# Mutating a nanobody against a DUF5776 domain

The target was a DUF5776 domain-containing protein from Levilactobacillus parabrevis.

Target sequence: MTYVYTKNVATTFKPFMIYAKQGLYRYSRPTFKKNQRLAYVKHQPRIKAQTFKVVGTAQSTKGRTRYLLADGSYVTARANFVANLYWQGKDYQKLRVINPKGTYEYKQPTFNKTKRATYLKKGTVVKVKRLVRHGYMTRYQLTNGHYLTGNKQWVSVK

Starting nanobody, numbered sequentially: QVQLVESGGGLVQAGGSLRLSCTASGYTSGITLMAWYRQAPGKERELVAAINKWGHIIYADSVKGRFTISRDNTKNTVSLQMDSLKPEDTAVYYCNAFVHYGPSSPGPDFWGQGTQVTVSS

Modelled complex:
Amino acid sequence: MTYVYTKNVATTFKPFMIYAKQGLYRYSRPTFKKNQRLAYVKHQPRIKAQTFKVVGTAQSTKGRTRYLLADGSYVTARANFVANLYWQGKDYQKLRVINPKGTYEYKQPTFNKTKRATYLKKGTVVKVKRLVRHGYMTRYQLTNGHYLTGNKQWVSVK
Amino acid sequence: QVQLVESGGGLVQAGGSLRLSCTASGYTSGITLMAWYRQAPGKERELVAAINKWGHIIYADSVKGRFTISRDNTKNTVSLQMDSLKPEDTAVYYCNAFVHYGPSSPGPDFWGQGTQVTVSS
């Protein structure tokens, strides 16, 4: 039997952001024993929820996937406990600003202060043209050509 | 700031061994995760191995059983023992360190300059 490797195919883990949907513990190992607890992350509403950068995965002894965070700790990967921080849908029609501070539209997908355009107060609804990615962050190009964050703490899908 | 210096790369025949070393300096007390990544020409950078500050280790499936990561906390050094090397392991190997993730900032990470590993047939 000849075993053929494809030299140009790489499997890479791409980091992403999550937020805590419920109370959860951070652990030193993926086995989640009491003596491995590092800290409790209390439940908070989505706008205020703790966020984490996921940099890898590991399996528990029972085969459950755990998220390795940038600080070296592990959390559950269960969808009722954590979710991607950014909206991922390609076909959304409208977004609503939900953060009490409001947010800005930007002239480009890379968000910096010199590229800020229209300020949007809480409750503002905008029409979406298409999804654009910027690393692990999603941006939504609006029908006016500006870009809005896909961050679930700042906007909701209408 | 954390500075990372890698050493130990080079040219080796298939089946041979190399030991990479990475020494951290600067704000090392904040490091919670250290890792080795590699990047072959035309490929994306991929995780090879990581070790957290509590000693838990993960490996990429492609290197399990052949590579061993270890850490010496007294010297702020992480090492990668690479045995049974294959031509497919040819890449630039990078040391990476994560500093404690703060609530107001995405946790910064730091990279070494990289060290070339070339495995000939």

All structures and binding outcomes here were computed, and none was measured.

Design 1. With L33→Q, I58→F and Y101→D, the binder was predicted to perform worse than the reference (the best design so far, initially the starting nanobody). Binder L33 had packed against target L68 and G72, whereas positions 58 and 101 had contributed little contact. Polar glutamine may have suited that nonpolar patch poorly, but no reliable pose emerged to show new contacts.

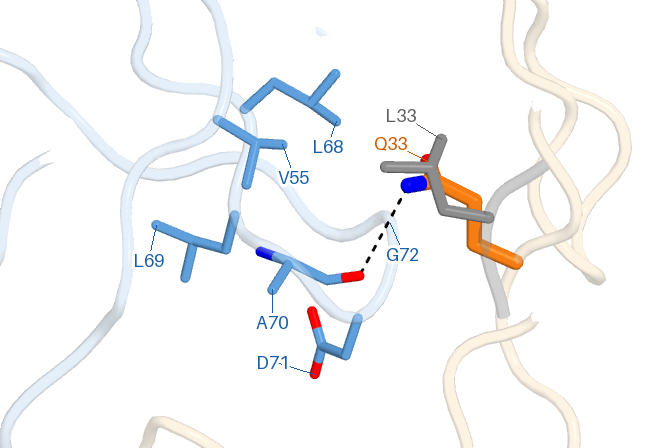
L33→Q near target L68 and G72, with the old side chain gray, the new one orange and target residues blue. Throughout, dashed lines are the polar contacts of just the one model drawn; a bond that most other predictions lack is treated as absent in the text.

Design 2. Once L33→W, I58→V and Y101→L were present, the binder's predicted hold loosened greatly. Tryptophan kept position 33 hydrophobic but was much larger than leucine, and may have crowded target L68 and G72. The model could not place this binder confidently.

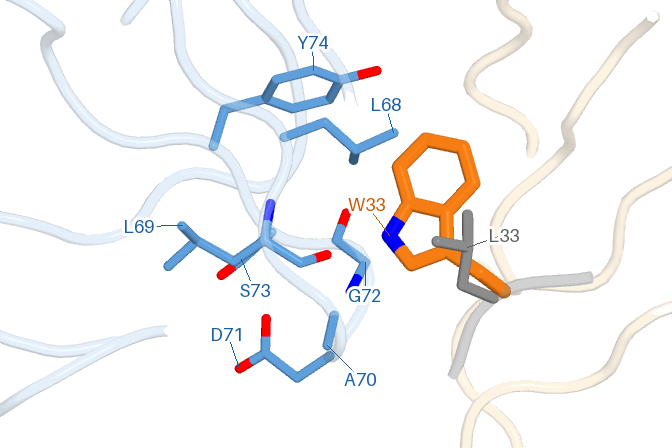
L33→W, overlaid on the reference pose near target L68 and G72.

Design 3. Given T32→S, L33→P and I58→T, the binder was expected to bind far worse. Its T32, in CDR1, had rested against target D71 and hydrogen-bonded to that residue's backbone. Serine kept a hydroxyl, but the neighboring proline restricted the backbone and could have distorted the loop. The pose was uncertain.

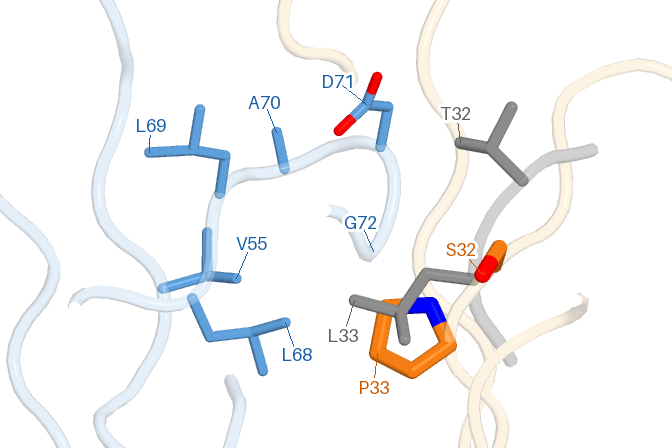
T32→S and L33→P near target L68, D71 and G72.

Design 4. The variant carrying N52→V, G55→L and I58→T performed worse than the reference in the prediction. Binder N52, in CDR2, had hydrogen-bonded to the backbones of target S28 and G72, which valine's side chain could not do. That was a plausible cost, although the mutations came together and gave no dependable pose.

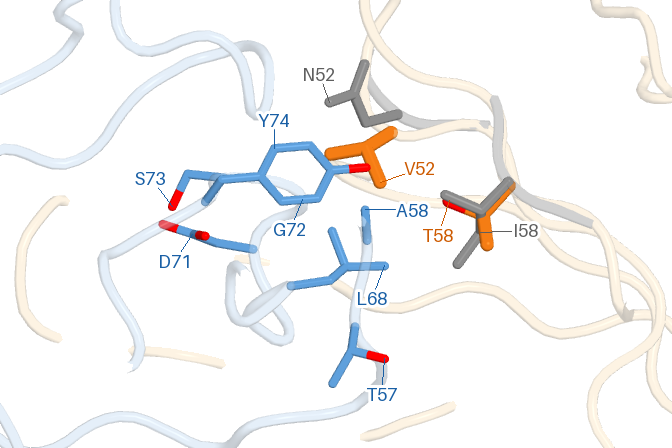
N52→V and I58→T, overlaid on the reference pose near target L68, G72 and Y74.

Design 5. With F98→E and V99→E, the modelled grip weakened sharply. Binder F98, in CDR3, had lain against target V55 and A70, while V99 had no lasting contact. No convincing complex formed, perhaps because carboxylates are costly to strip of water beside nonpolar side chains.

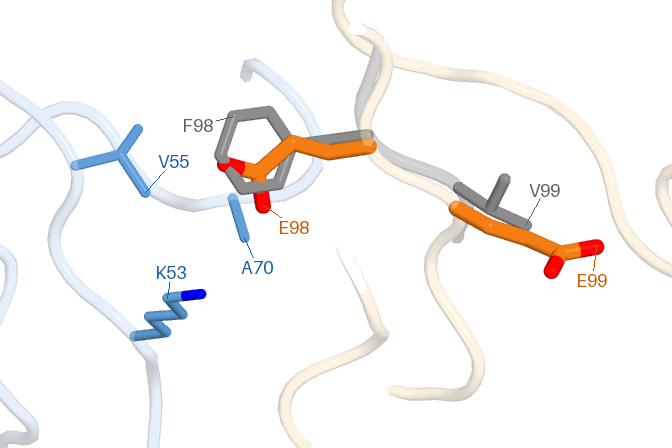
F98→E and V99→E near target K53, V55 and A70.

Design 6. After N52→S, F98→L and S104→G, the binder was predicted to bind far worse. Serine may have been too short to bridge the backbones of target S28 and G72, and leucine offered V55 and A70 less surface than phenylalanine. With no settled pose, both explanations remained inferences.

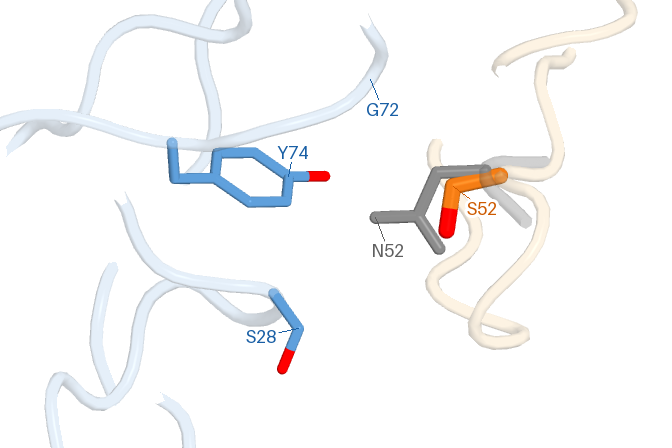
N52→S, overlaid on the reference pose near target S28 and G72.

Design 7. The N52→D, H56→Y and G107→K variant fell far below the reference in predicted binding and had no trustworthy pose. Binder H56 had nestled against target R29, P30 and Y74, hydrogen-bonding to Y74, and the longer tyrosine may not have fitted. Aspartate retained the shape of binder N52 but lost its ability to donate hydrogen bonds.

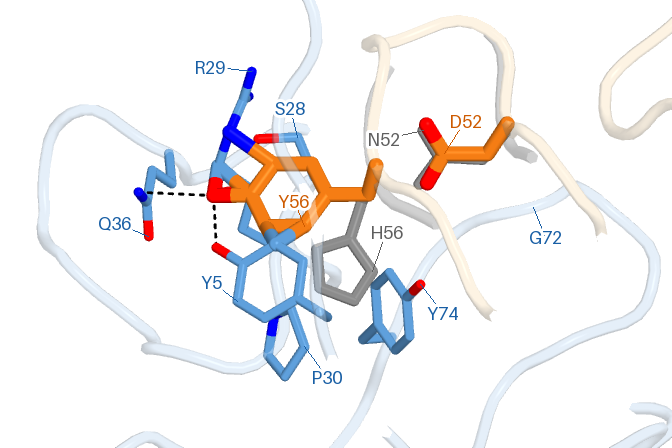
N52→D and H56→Y near target S28, R29, P30 and Y74.

Design 8. With F98→Y and P106→Y, the predicted hold tightened, and this design became the reference. Binder Y98 preserved the packing on target V55 and A70. Position 106 exchanged a glancing contact with target Y136 for light ones with T51 and F52, and binder S104 gained a hydrogen bond to the T51 backbone. Removing proline may have let CDR3 settle differently, though neither mutation was tested alone.

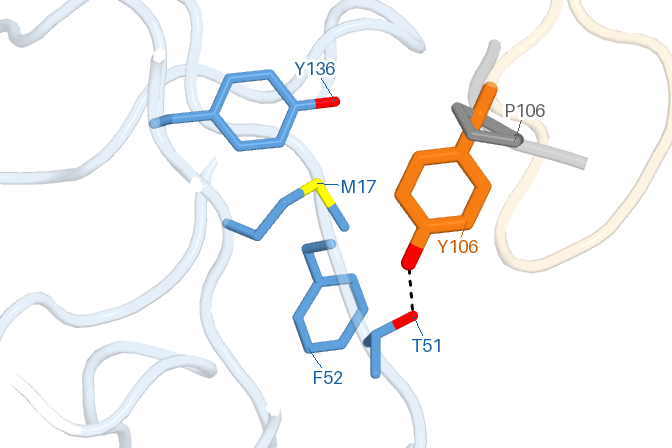
P106→Y among target T51, F52 and Y136.

Design 9. Given T32→V and G55→F, the binder was expected to bind far worse. Valine removed the hydroxyl facing the backbone of target D71, and phenylalanine placed a large ring where glycine had only grazed target R29. No clear pose emerged to distinguish their effects.

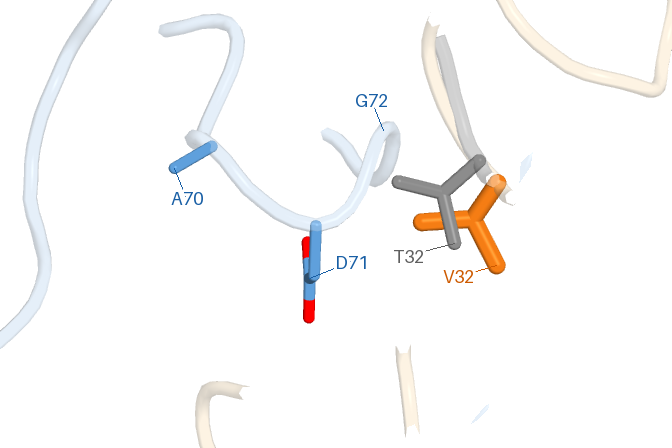
T32→V near target A70, D71 and G72.

Design 10. The variant with G55→R and Y98→F was computed to perform worse than the reference. Binder R55 still only brushed target R29, though it brought a like charge nearby. The restored F98 kept its contact with target A70 but not V55, and binder S104 lost its bond to target T51, suggesting a less snug CDR3.

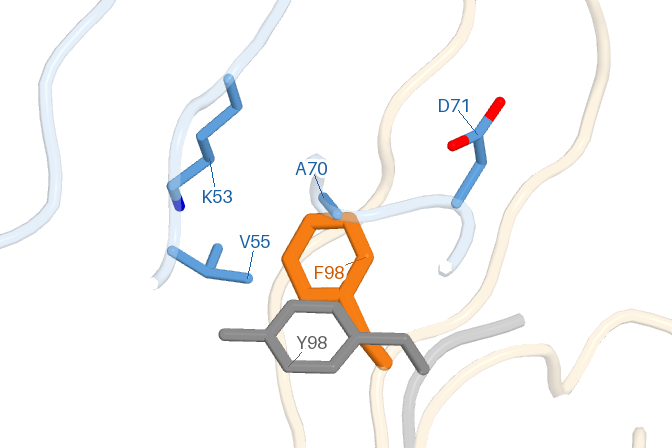
Y98→F near target V55 and A70.

Design 11. Once L33→F, G55→H and H56→N were present, the predicted hold loosened greatly and the pose became unreliable. Asparagine could still hydrogen-bond but lacked the histidine ring that had lain against target R29, P30 and Y74. Phenylalanine also added bulk beside target L68, so several causes were possible.

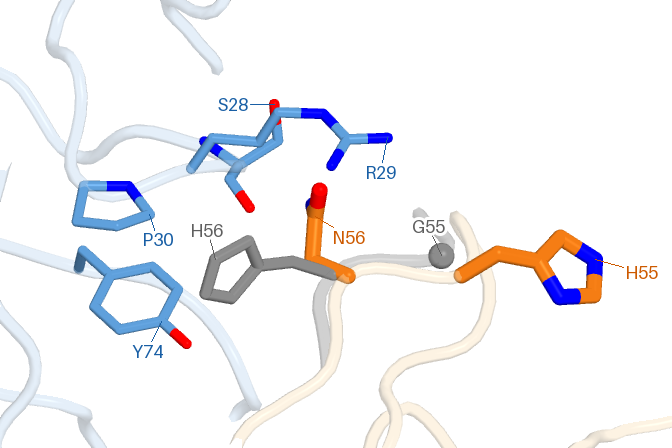
G55→H and H56→N, overlaid on the reference pose near target R29, P30 and Y74.

Design 12. After T32→I, G55→L and Y98→R, the binder was expected to bind far worse. Isoleucine replaced the hydroxyl beside target D71 with a larger nonpolar group, and arginine replaced the ring on target V55 and A70. Lacking a credible pose, the model could not show which mutation mattered.

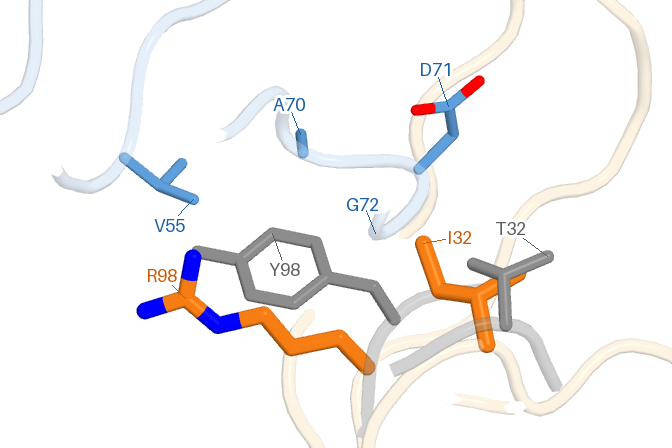
T32→I and Y98→R near target V55, A70 and D71.

Design 13. The T32→R, L33→W and I58→W variant performed far worse than the reference in the prediction. Arginine might have paired with target D71, but three enlarged side chains probably crowded the surface around target L68 to Y74. No firm placement was found.

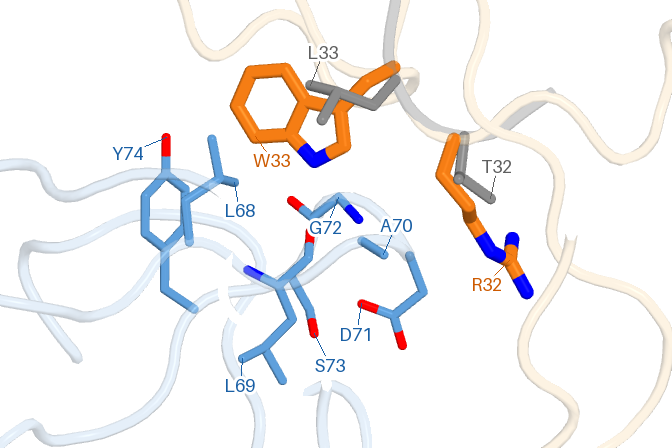
T32→R and L33→W, overlaid on the reference pose near target L68, D71 and G72.

Design 14. With T32→V, Y98→R and D109→Q, the modelled grip tightened, making this the new reference. Binder V32 packed on target D71 without a hydrogen bond, and R98 retained the contacts with target V55 and A70 despite approaching the positive K53. Binder Q109 made no lasting contact, L33 left target G72, and S104 lost its bond to target T51. These contacts did not explain the gain, but T32→V and Y98→R, both seen in poorer designs, were evidently tolerated here.

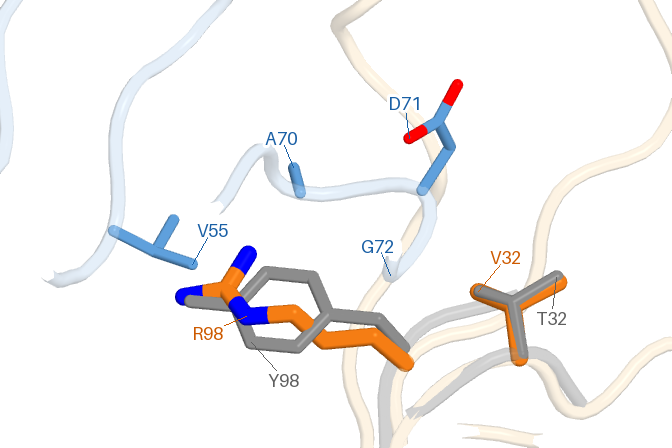
T32→V and Y98→R near target V55, A70 and D71.

Design 15. Given T28→I, G55→L and S104→G, the binder was predicted to bind far better, and all three mutations joined the reference. Binder I28 had no stable contact, while L55 and G104 merely skimmed target R29 and Q50, respectively. Elsewhere, binder L33 left target L68, but framework Y37 gained packing on target T11, and framework E44 on A10 and T11. The benefit may therefore have come indirectly, through better seating of the framework.

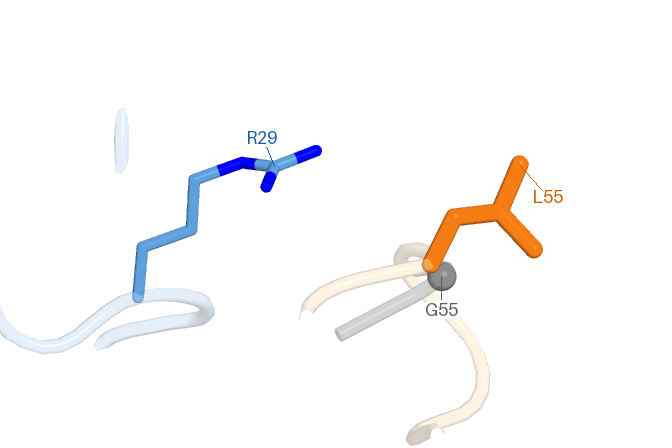
G55→L beside target R29.

Design 16. The variant with Y106→L and F110→Y performed far worse than the reference in the prediction. By then, binder Y106 packed on target F52, K53 and A70, and F110 on target T6. Neither replacement kept a steady contact. The pose shifted, restoring binder L33 to target L68 but undoing the new framework packing. The two original rings had probably helped hold the binder's orientation.

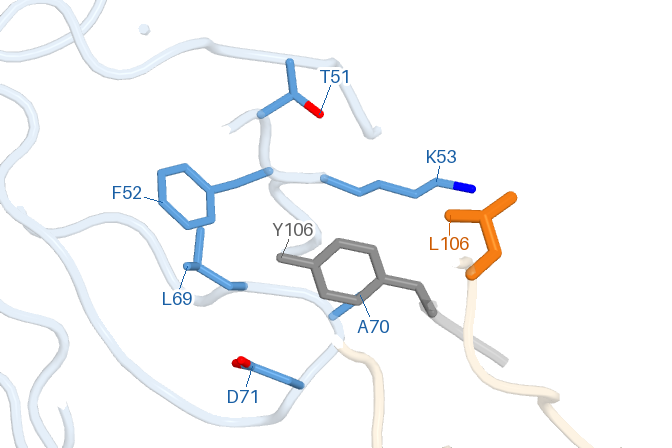
Y106→L near target F52, K53 and A70.

Design 17. With I58→R, H100→I and Y106→P, the predicted hold loosened greatly, leaving no reliable pose. Binder H100 had rested on target D71, a charged neighbor likely less suited to isoleucine. Proline removed the ring lying on target F52, K53 and A70, while arginine added charge near target L68.

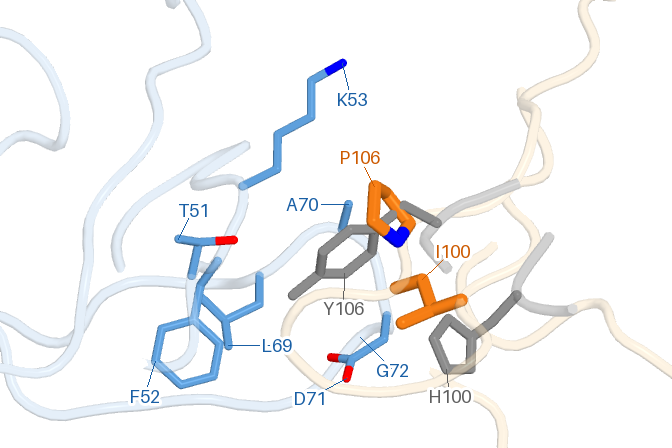
H100→I and Y106→P, overlaid on the reference pose near target F52, K53, A70 and D71.

Design 15 was the best overall, with a confidently modelled interface and far better predicted binding than the start. It carried T28→I, T32→V, G55→L, F98→R, S104→G, P106→Y and D109→Q.

Final sequence: QVQLVESGGGLVQAGGSLRLSCTASGYISGIVLMAWYRQAPGKERELVAAINKWLHIIYADSVKGRFTISRDNTKNTVSLQMDSLKPEDTAVYYCNARVHYGPGSYGPQFWGQGTQVTVSS

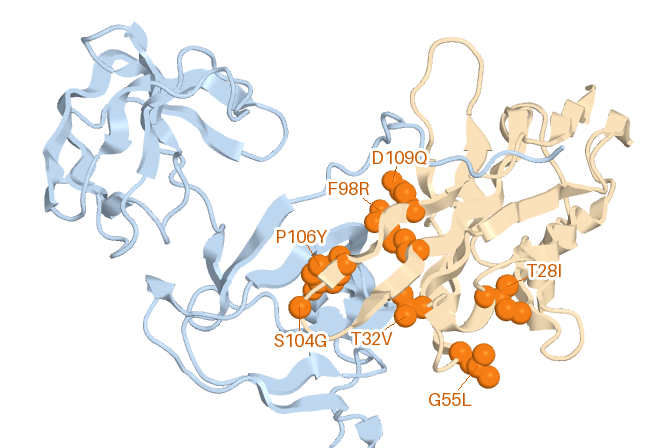
The final complex, with the target pale blue, the binder pale orange and side chains differing from the start as orange spheres.

Because mutations always came in groups, preferences at single positions remained inferences. In CDR2, the predictions favored keeping the amide of N52 for the backbones of target S28 and G72, and the hydrogen-bonding ring of H56 for target R29, P30 and Y74. Binder W54, never mutated, covered target S28, L38 and S73. The framework also carried the interface: Y37, E44, R45, E46 and W111 met target V9 to T12, and E44 formed a salt bridge with target K14.

In CDR3, the predictions favored tyrosine at 106 against target F52, K53 and A70, phenylalanine at 110 against T6, and histidine at 100 against D71. Binder position 98 accepted a ring or arginine's long chain against target V55, and position 32 accepted compact threonine or valine beside target D71. The predictions argued against designs with acidic residues at binder 98 and 99, larger side chains at 32, or replacements for N52, H56 or Y106. Every design that changed L33 or I58 also fared worse, although neither made a firm contact in the final model.